Reshaping a minibinder against the phosphatase YqaB

A helical aspartate, holding a negative charge beside small alanines and a proline-rich loop, marks this site on the fructose-1-phosphate phosphatase YqaB from Planctomycetota.

The target sequence, possibly one domain of the protein, is: MIALPPGTRGLVFDCDGTLIDSMPLHKRLWAECLARHGVILPEGFVDTHAGKPTRVIIDIINRDLVPLAAGAVAIESAAFQHEKESLYLERIAEALPIEPVVATAREQLGRLPMAVVSGGCRMSVGGSLRALGIESWFSVVLTSDDAIAPKPAPDLFLQAAEQLGIEPTACHAFEDADAGIAAALAAGMTVTDVRLLYE

The starting 78-residue minibinder is: MKKLTLKITPTEKLKELLKKYAKAQGLNEEGIKKLLKRIFPDGDLELFSMKEGQSPELFKKTLESYKNNEFFKVEVIE

Predicted starting complex, target first:
């Protein structure tokens, strides 16, 4: 159970690595799907680019990795995203809830309004919340499809606060990535770094 | 059509906020430098680019969103 700062009136949760321990599955699927396209990821690549939209990551791969891979051709990002997200949904049972965070959300259900803010796509975020049975807990769910600017820009967090009807300074965020922590802080929120909960 | 890019740079206020956060988490000066480099690897962040006229409403809305932002500066680059 995670303590909230005094005066907190709204909660904003990242999804992957925050509510659901899905980052290992995402990393495997990135590697598996890219291997089908003839591309081998350098060690740490997914961590380096965590939180970026898929199209941005594919642009980097097409620029820096595809030219080095014999026989590989430029990857079309929308088709790749659909491929990877479909496999994610098929294997979503491999990912378990991050119980301290989910328990905190459950404890506040009916007491504080709650939102999800994710750099993931609508398909995978929705699938994750449904798999955990918690989709209905959140009156606001924002994904990469909802933002002008991705994390670490504060746009998703500011939009979440607005849709919750709560000033950002009265919101508390839960995040597991440096870019998301930066985005929440830049929006004026307090933040729990979820990575510290399961070390 | 010209290609227009929005580039976002962190203000000193954002950098100080992140340093304060990092110190509260127990990071030393080297850890703070690594955190800032992960978030802003070249000191900035390129958000997107578009051809002039491709989505004027989105472009305008984005500029308006950042125009008074105390944590980010926005720059239009041709």
């Amino acid at each position: 159970m995670i303590a909230l700062p005094p005066g907190t009136r709204g909660l904003v949760f990242d999804c992957d690595g925050t509510l659901i321990d899905s980052m290992p599955l995402h990393k495997r699927l990135w590697a598996e799907c890219l291997a089908r396209h003839g591309v081998i990821l350098p060690e740490g690549f997914v961590d380096t680019h965590a939180g970026k939209p898929t199209r941005v990551i594919i642009d980097i791969i097409n620029r820096d990795l595809v030219p080095l891979a014999a026989g590989a051709v430029a990857i079309e990002s929308a088709a790749f995203q659909h491929e990877k997200e479909s496999l994610y949904l098929e294997r979503i049972a491999e990912a378990l809830p991050i119980e301290p965070v989910v328990a905190t959300a459950r404890e506040q259900l009916g007491r504080l309004p709650m939102a999800v803010v994710s750099g993931g796509c609508r398909m995978s975020v929705g699938g994750s919340l449904r798999a955990l049975g918690i989709e209905s807990w959140f009156s606001v769910v924002l994904t990469s499809d909802d933002a002008i600017a991705p994390k670490p820009a504060p746009d998703l967090f500011l939009q979440a606060a607005e849709q919750l009807g709560i000033e950002p300074t009265a919101c508390h965020a839960f995040e597991d990535a440096d870019a998301g922590i930066a985005a929440a802080l830049a929006a004026g929120m307090t933040v729990t770094d979820v990575r510290l909960l399961y070390e | 059509m010209k290609k227009l890019t929005l580039k976002i740079t962190p203000t000193e206020k954002l950098k100080e906020l992140l340093k304060k956060y990092a110190k509260a988490q127990g990071l030393n000066e080297e850890g703070i430098k690594k955190l800032l480099k992960r978030i802003f690897p070249d000191g900035d962040l390129e958000l997107f680019s578009m051809k002039e006229g491709q989505s004027p409403e989105l472009f305008k809305k984005t500029l308006e969103s950042y125009k008074n932002n105390e944590f980010f500066k926005v720059e239009v680059i041709e």

All structures, and the direction of every change in binding, are computed predictions that no measurement has confirmed.

That aspartate is the target's Asp178, which initially forms a salt bridge with binder Arg38. Each step places substitutions in the running best binder and is compared with it.

Step 1 combines p.Leu14Phe in helix 1, p.Tyr66Trp in helix 3 and p.Phe71Trp in a loop, and is expected to hurt. Beforehand, Leu14 and Phe71 rest on target Ala186, while Tyr66 hydrogen-bonds to target Asp155. The variant cannot be placed reliably, so crowding by three larger side chains is only a guess. The starting design stays.

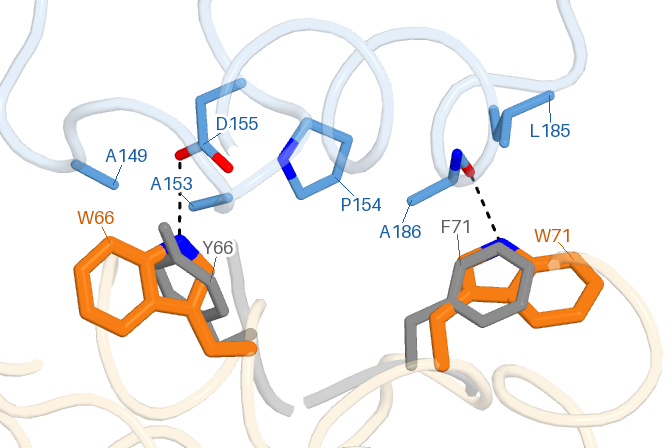
Substitutions p.Tyr66Trp and p.Phe71Trp near target Ala153, Asp155 and Ala186, with old side chains gray, new ones orange and target residues blue. In every panel, a dashed line is a polar contact in that particular model; the text counts only contacts that most of the models share.

Step 2, p.Leu35Met in helix 2, is expected to help greatly and becomes the running best. Both side chains lie against target Asp178, but the binder shifts: its Lys51 hydrogen-bonds to the backbone of target Ser144, and its Phe59 meets target Ile148. Flexible, unbranched methionine may let the helix settle more comfortably.

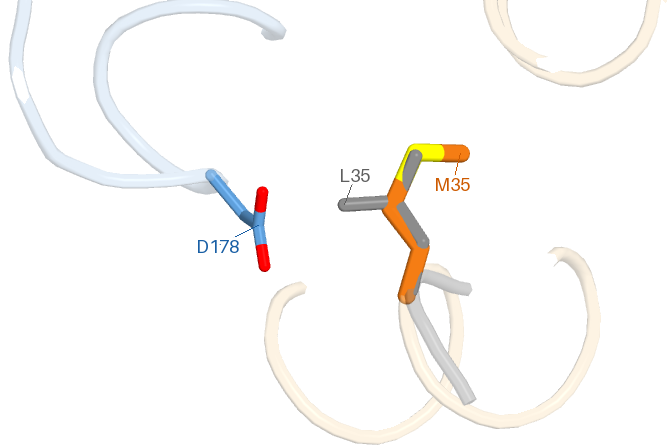
Substitution p.Leu35Met beside target Asp178.

In step 3, p.Leu14Met and p.Tyr66Phe are expected to help, and both are kept. Leu14 only grazes target Ala186, whereas methionine sits against target Ala182. Phe66 gives up tyrosine's hydrogen bond to target Asp155 and rests on target Ala153. As the binder moves, its Ser65 takes over that bond, which may make the hydroxyl dispensable. Neither substitution can be credited alone.

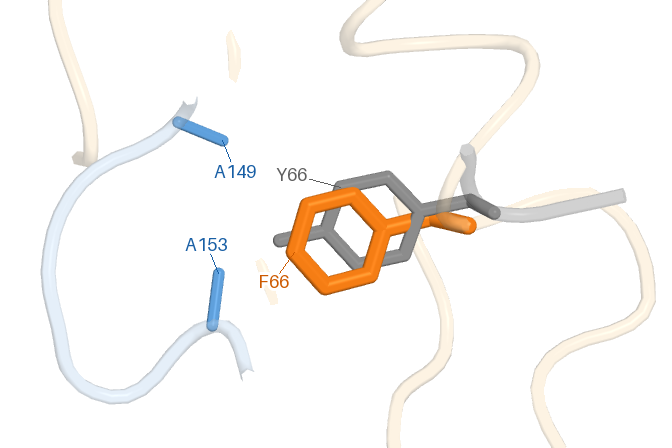
Substitution p.Tyr66Phe near target Ala149 and Ala153, with the old binder laid onto the new pose.

Step 4 pairs p.Gln25Glu in helix 1 with p.Phe66Trp and is expected to hurt badly. Gln25 starts against target Leu196 and Phe66 against target Ala153, but the variant has no dependable placement. Either the new charge or the larger ring could be responsible, and both are dropped.

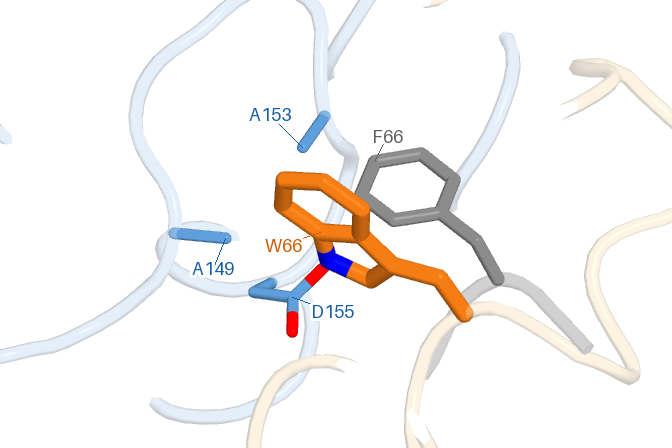
Substitution p.Phe66Trp near target Ala149, Ala153 and Asp155, with the variant laid onto the earlier pose.

Step 5 brings p.Phe48Glu in strand 2 and p.Gln54Glu in helix 3, which are expected to help and are carried forward. Neither original residue touches the target consistently. Glu54 now makes a salt bridge with target Arg55, a plausible source of the gain, although Glu48 comes close to the similarly charged target Asp59.

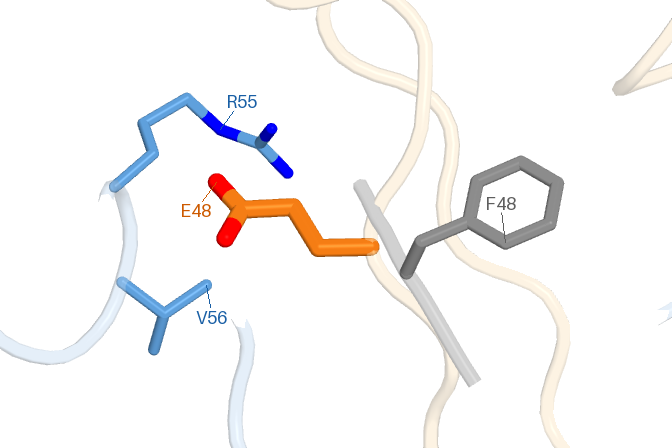
Substitution p.Phe48Glu near target Arg55 and Val56, with the old binder laid onto the new pose.

With p.Leu17Ile in helix 1 and p.Thr62Val in helix 3, step 6 is expected to hurt considerably. Position 17 still meets target Leu185, while position 62 keeps target Ala149 but loses Pro150. Binder Tyr21 also loses its hydrogen bond to the backbone of target Asp193. Isoleucine, branched near the backbone, may unsettle helix 1, but the pair leaves the cause open. The running best stands.

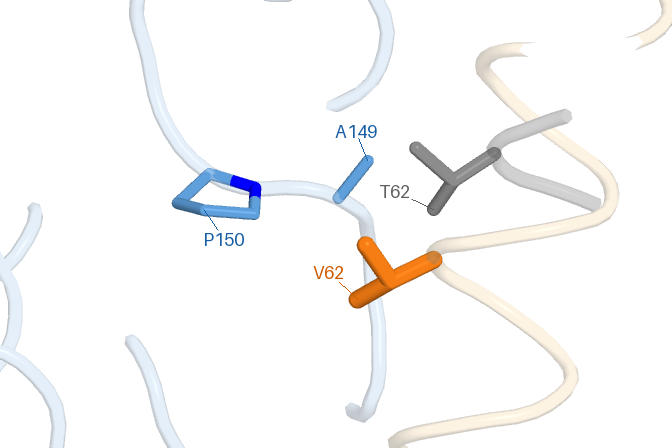
Substitution p.Thr62Val beside target Ala149 and Pro150.

Step 7 tries p.Met14Tyr with p.Thr62Trp, and this is expected to hurt badly. The original residues sit against target Ala182 and against target Ala149 and Pro150, respectively. No trustworthy arrangement emerges with the bulky rings, perhaps for lack of room, and neither is kept.

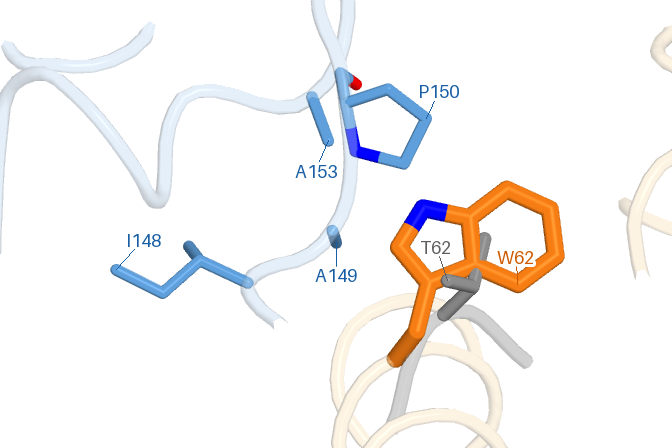
Substitution p.Thr62Trp near target Ile148, Ala149 and Pro150, with the variant laid onto the earlier pose.

The loop substitutions of step 8, p.Lys51Met and p.Glu52Lys, are expected to hurt and are set aside. Position 51 loses a faint touch on target Arg55, while position 52, previously unengaged, forms a salt bridge with target Asp59. These contacts do not explain the decline, and a new charge pair is no guarantee of improvement.

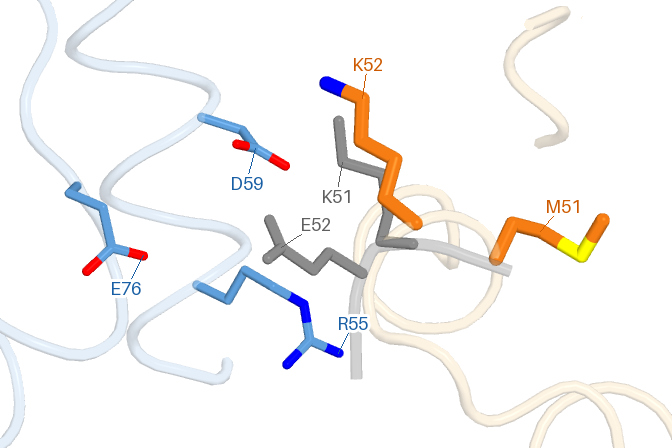
Substitutions p.Glu52Lys and p.Lys51Met near target Arg55, Asp59 and Glu76.

Step 9 joins p.Leu18Ile in helix 1 to p.Phe66Trp and is expected to hurt severely. Position 18 leaves target Ala182, and position 66 trades firm contact with target Pro152 and Ala153 for a brush against Ala149 and Pro150. The binder shifts, and its Tyr21 loses hydrogen bonds to the backbone of target Val191 and Asp193. Either new shape may fit poorly, and the running best is unchanged.

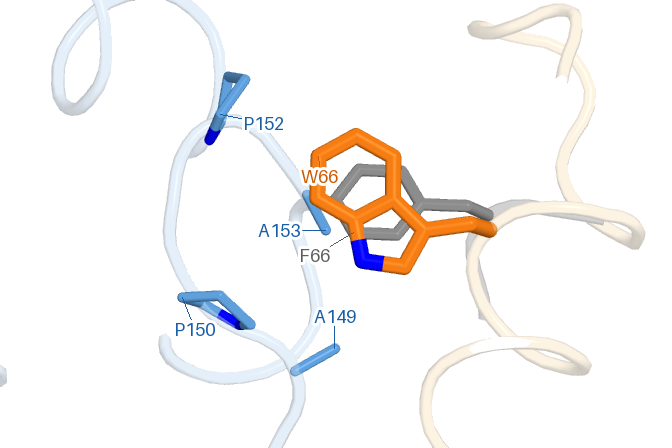
Substitution p.Phe66Trp near target Ala149, Pro150, Pro152 and Ala153.

Step 10, p.Gln25Glu alone, is expected to make little difference and is not adopted. The similarly shaped glutamate still lies against target Leu196. This points toward tryptophan as the trouble in step 4, although the running best has changed since then.

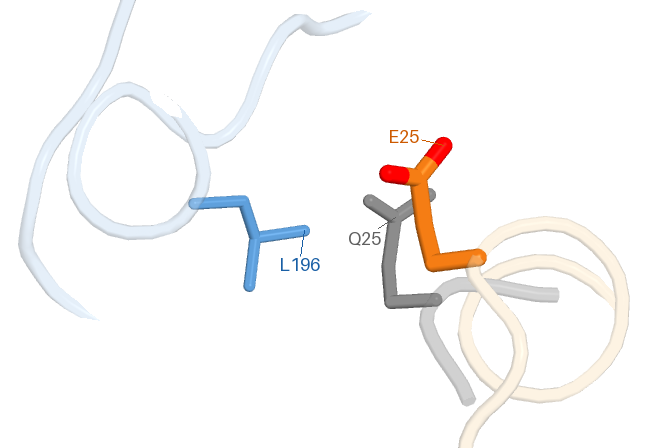
Substitution p.Gln25Glu beside target Leu196.

In step 11, p.Phe72Met in strand 3 is expected to hurt greatly and is discarded. Methionine retains target Pro152 and adds Ala153, yet binder Tyr21 loses both backbone hydrogen bonds and binder Gln25 leaves target Leu196. The rigid ring may brace the binder in a way that a flexible chain cannot.

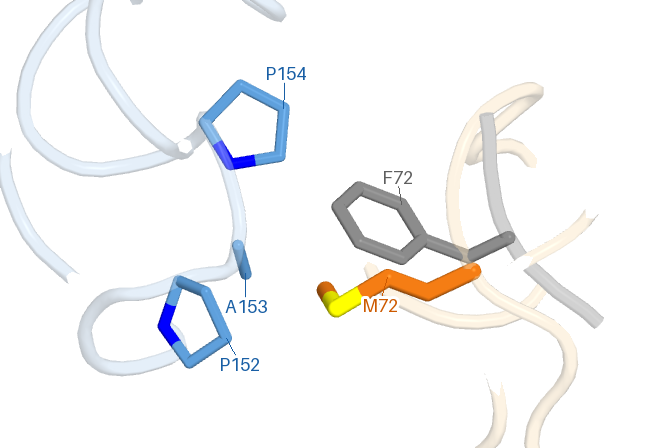
Substitution p.Phe72Met near target Pro152, Ala153 and Pro154.

Step 12 restores the original residue with p.Met35Leu and is expected to hurt. Methionine spans target Asp178 and Ile181, whereas leucine reaches only Asp178, and binder Tyr21 again loses its backbone bonds. Together with step 2, this suggests that methionine's reach matters, and it stays.

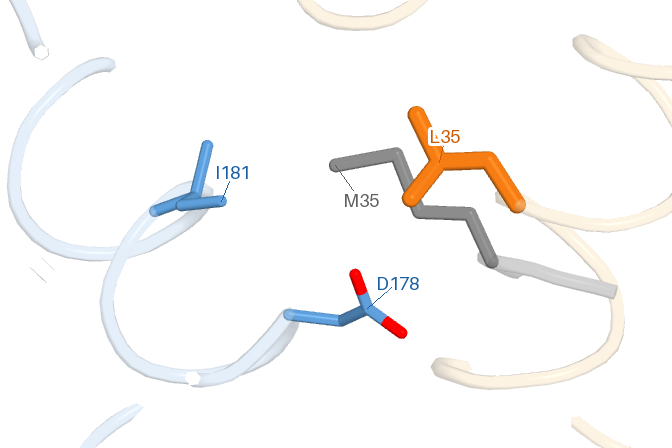
Substitution p.Met35Leu near target Asp178 and Ile181.

Step 13 combines p.Leu27Lys in a loop, p.Ser49Phe in strand 2 and p.Thr62Val; it is expected to help and becomes the running best. Position 27 remains unengaged, where a charged residue may suit the solvent, and Phe49 newly skims target Arg55. Valine, nonpolar but threonine's size, keeps both target Ala149 and Pro150. Credit cannot be divided, but valine's presence here makes p.Leu17Ile the likelier problem in step 6.

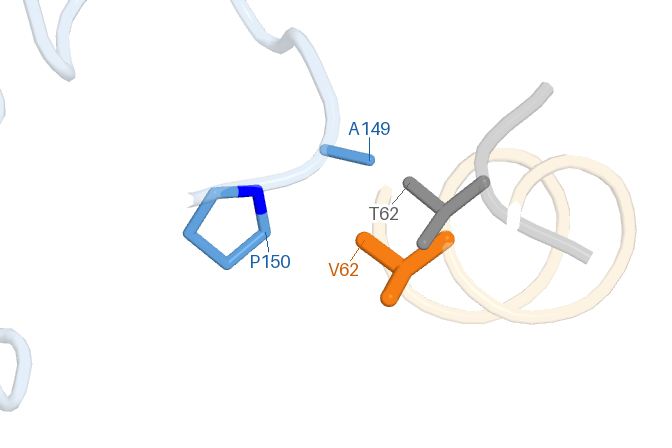
Substitution p.Thr62Val against target Ala149 and Pro150.

Step 14, p.Phe66Ile, is expected to hurt greatly, so phenylalanine remains. Its ring rests on target Ala153, while isoleucine finds no lasting partner. Binder Met35 also loses target Ile181, and binder Val62 loses target Ala149. The shorter, branched side chain seems unable to fill the ring's place.

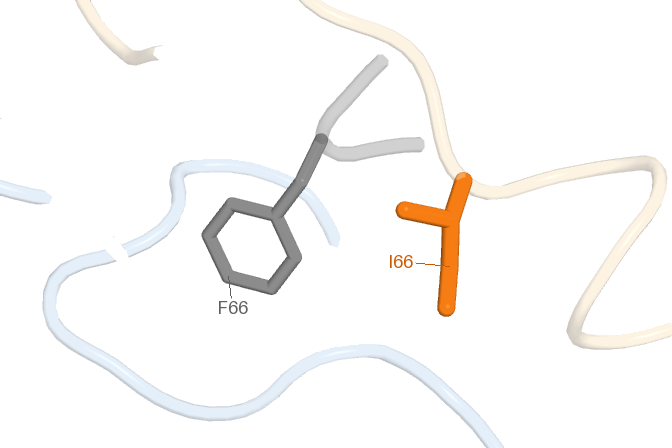
Substitution p.Phe66Ile, with the old binder laid onto the new pose and no target residue close enough to draw.

In step 15, p.Gln25Leu and p.Phe71Trp are expected to hurt and are not kept. Position 25 only brushes target Leu196, before and after. Tryptophan adds target Pro154 to the existing contact with Ala186, but binder Val62 loses target Ala149. The larger ring may nudge its surroundings, though its effect is not isolated.

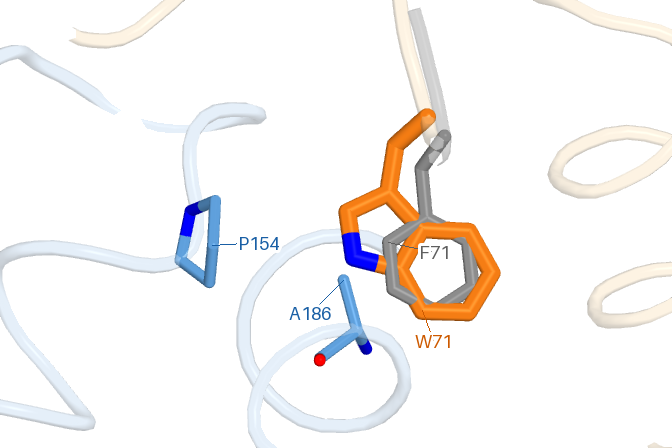
Substitution p.Phe71Trp near target Pro154 and Ala186.

Step 16 makes p.Ile39Val in helix 2, p.Ser65Met in helix 3 and p.Asn69Tyr in a loop, and is expected to hurt badly. Valine adds target Ala182 to isoleucine's partners, and tyrosine turns a light touch on target Pro154 into contact with Pro154 and Leu158. Methionine lies along target Ile148, Ala149 and Asp155 but cannot make serine's hydrogen bond to Asp155. Binder Val62 also leaves target Ala149 and Pro150. These losses may outweigh the added packing, and the variant is dropped.

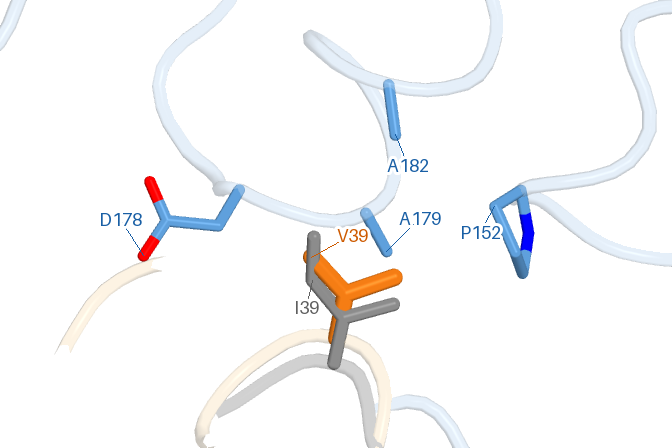
Substitution p.Ile39Val near target Pro152, Asp178, Ala179 and Ala182.

The overall best comes from step 13, has a confidently modelled interface and is expected to bind far better than the start. It carries p.Leu14Met, p.Leu27Lys, p.Leu35Met, p.Phe48Glu, p.Ser49Phe, p.Gln54Glu, p.Thr62Val and p.Tyr66Phe.

Its sequence is: MKKLTLKITPTEKMKELLKKYAKAQGKNEEGIKKMLKRIFPDGDLELEFMKEGESPELFKKVLESFKNNEFFKVEVIE

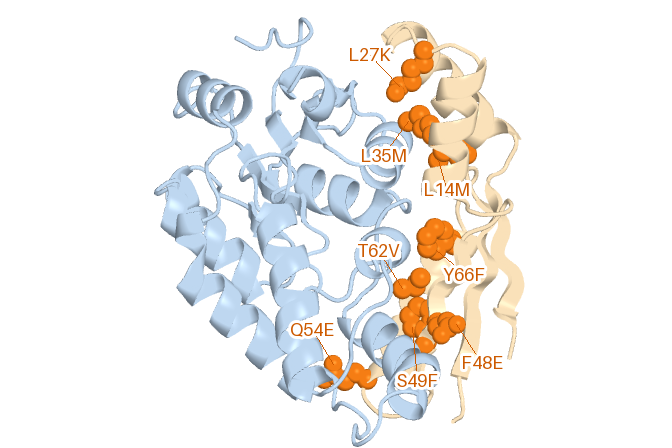
The final complex, with the target pale blue, the binder pale orange and side chains that differ from the start as orange spheres.

Along the target helix bearing Ile181, Ala182 and Leu185, the predictions favor nonpolar packing from binder Met14, Leu17, Leu18 and Met35, with Met35 the best-supported gain. Binder Tyr21 adds a hydrogen bond to the backbone of target Val191, and Arg38 pairs with target Asp178. Against the target's proline-rich loop, they favor phenylalanine at binder positions 66 and 72, compact valine or threonine at 62, and nonpolar Ile39 and Leu45. Binder Phe71 covers target Ala186, and Ser65 supplies a hydroxyl to target Asp155. Acidic residues near target Arg55 may help, although the Glu54 salt bridge is not among the final model's contacts.

The predictions argue against leucine at binder position 35, isoleucine at 66 and methionine at 72. On evidence from combined substitutions only, they also discourage tryptophan at 62, 66 or 71, aromatic rings at 14, and isoleucine at 17 or 18.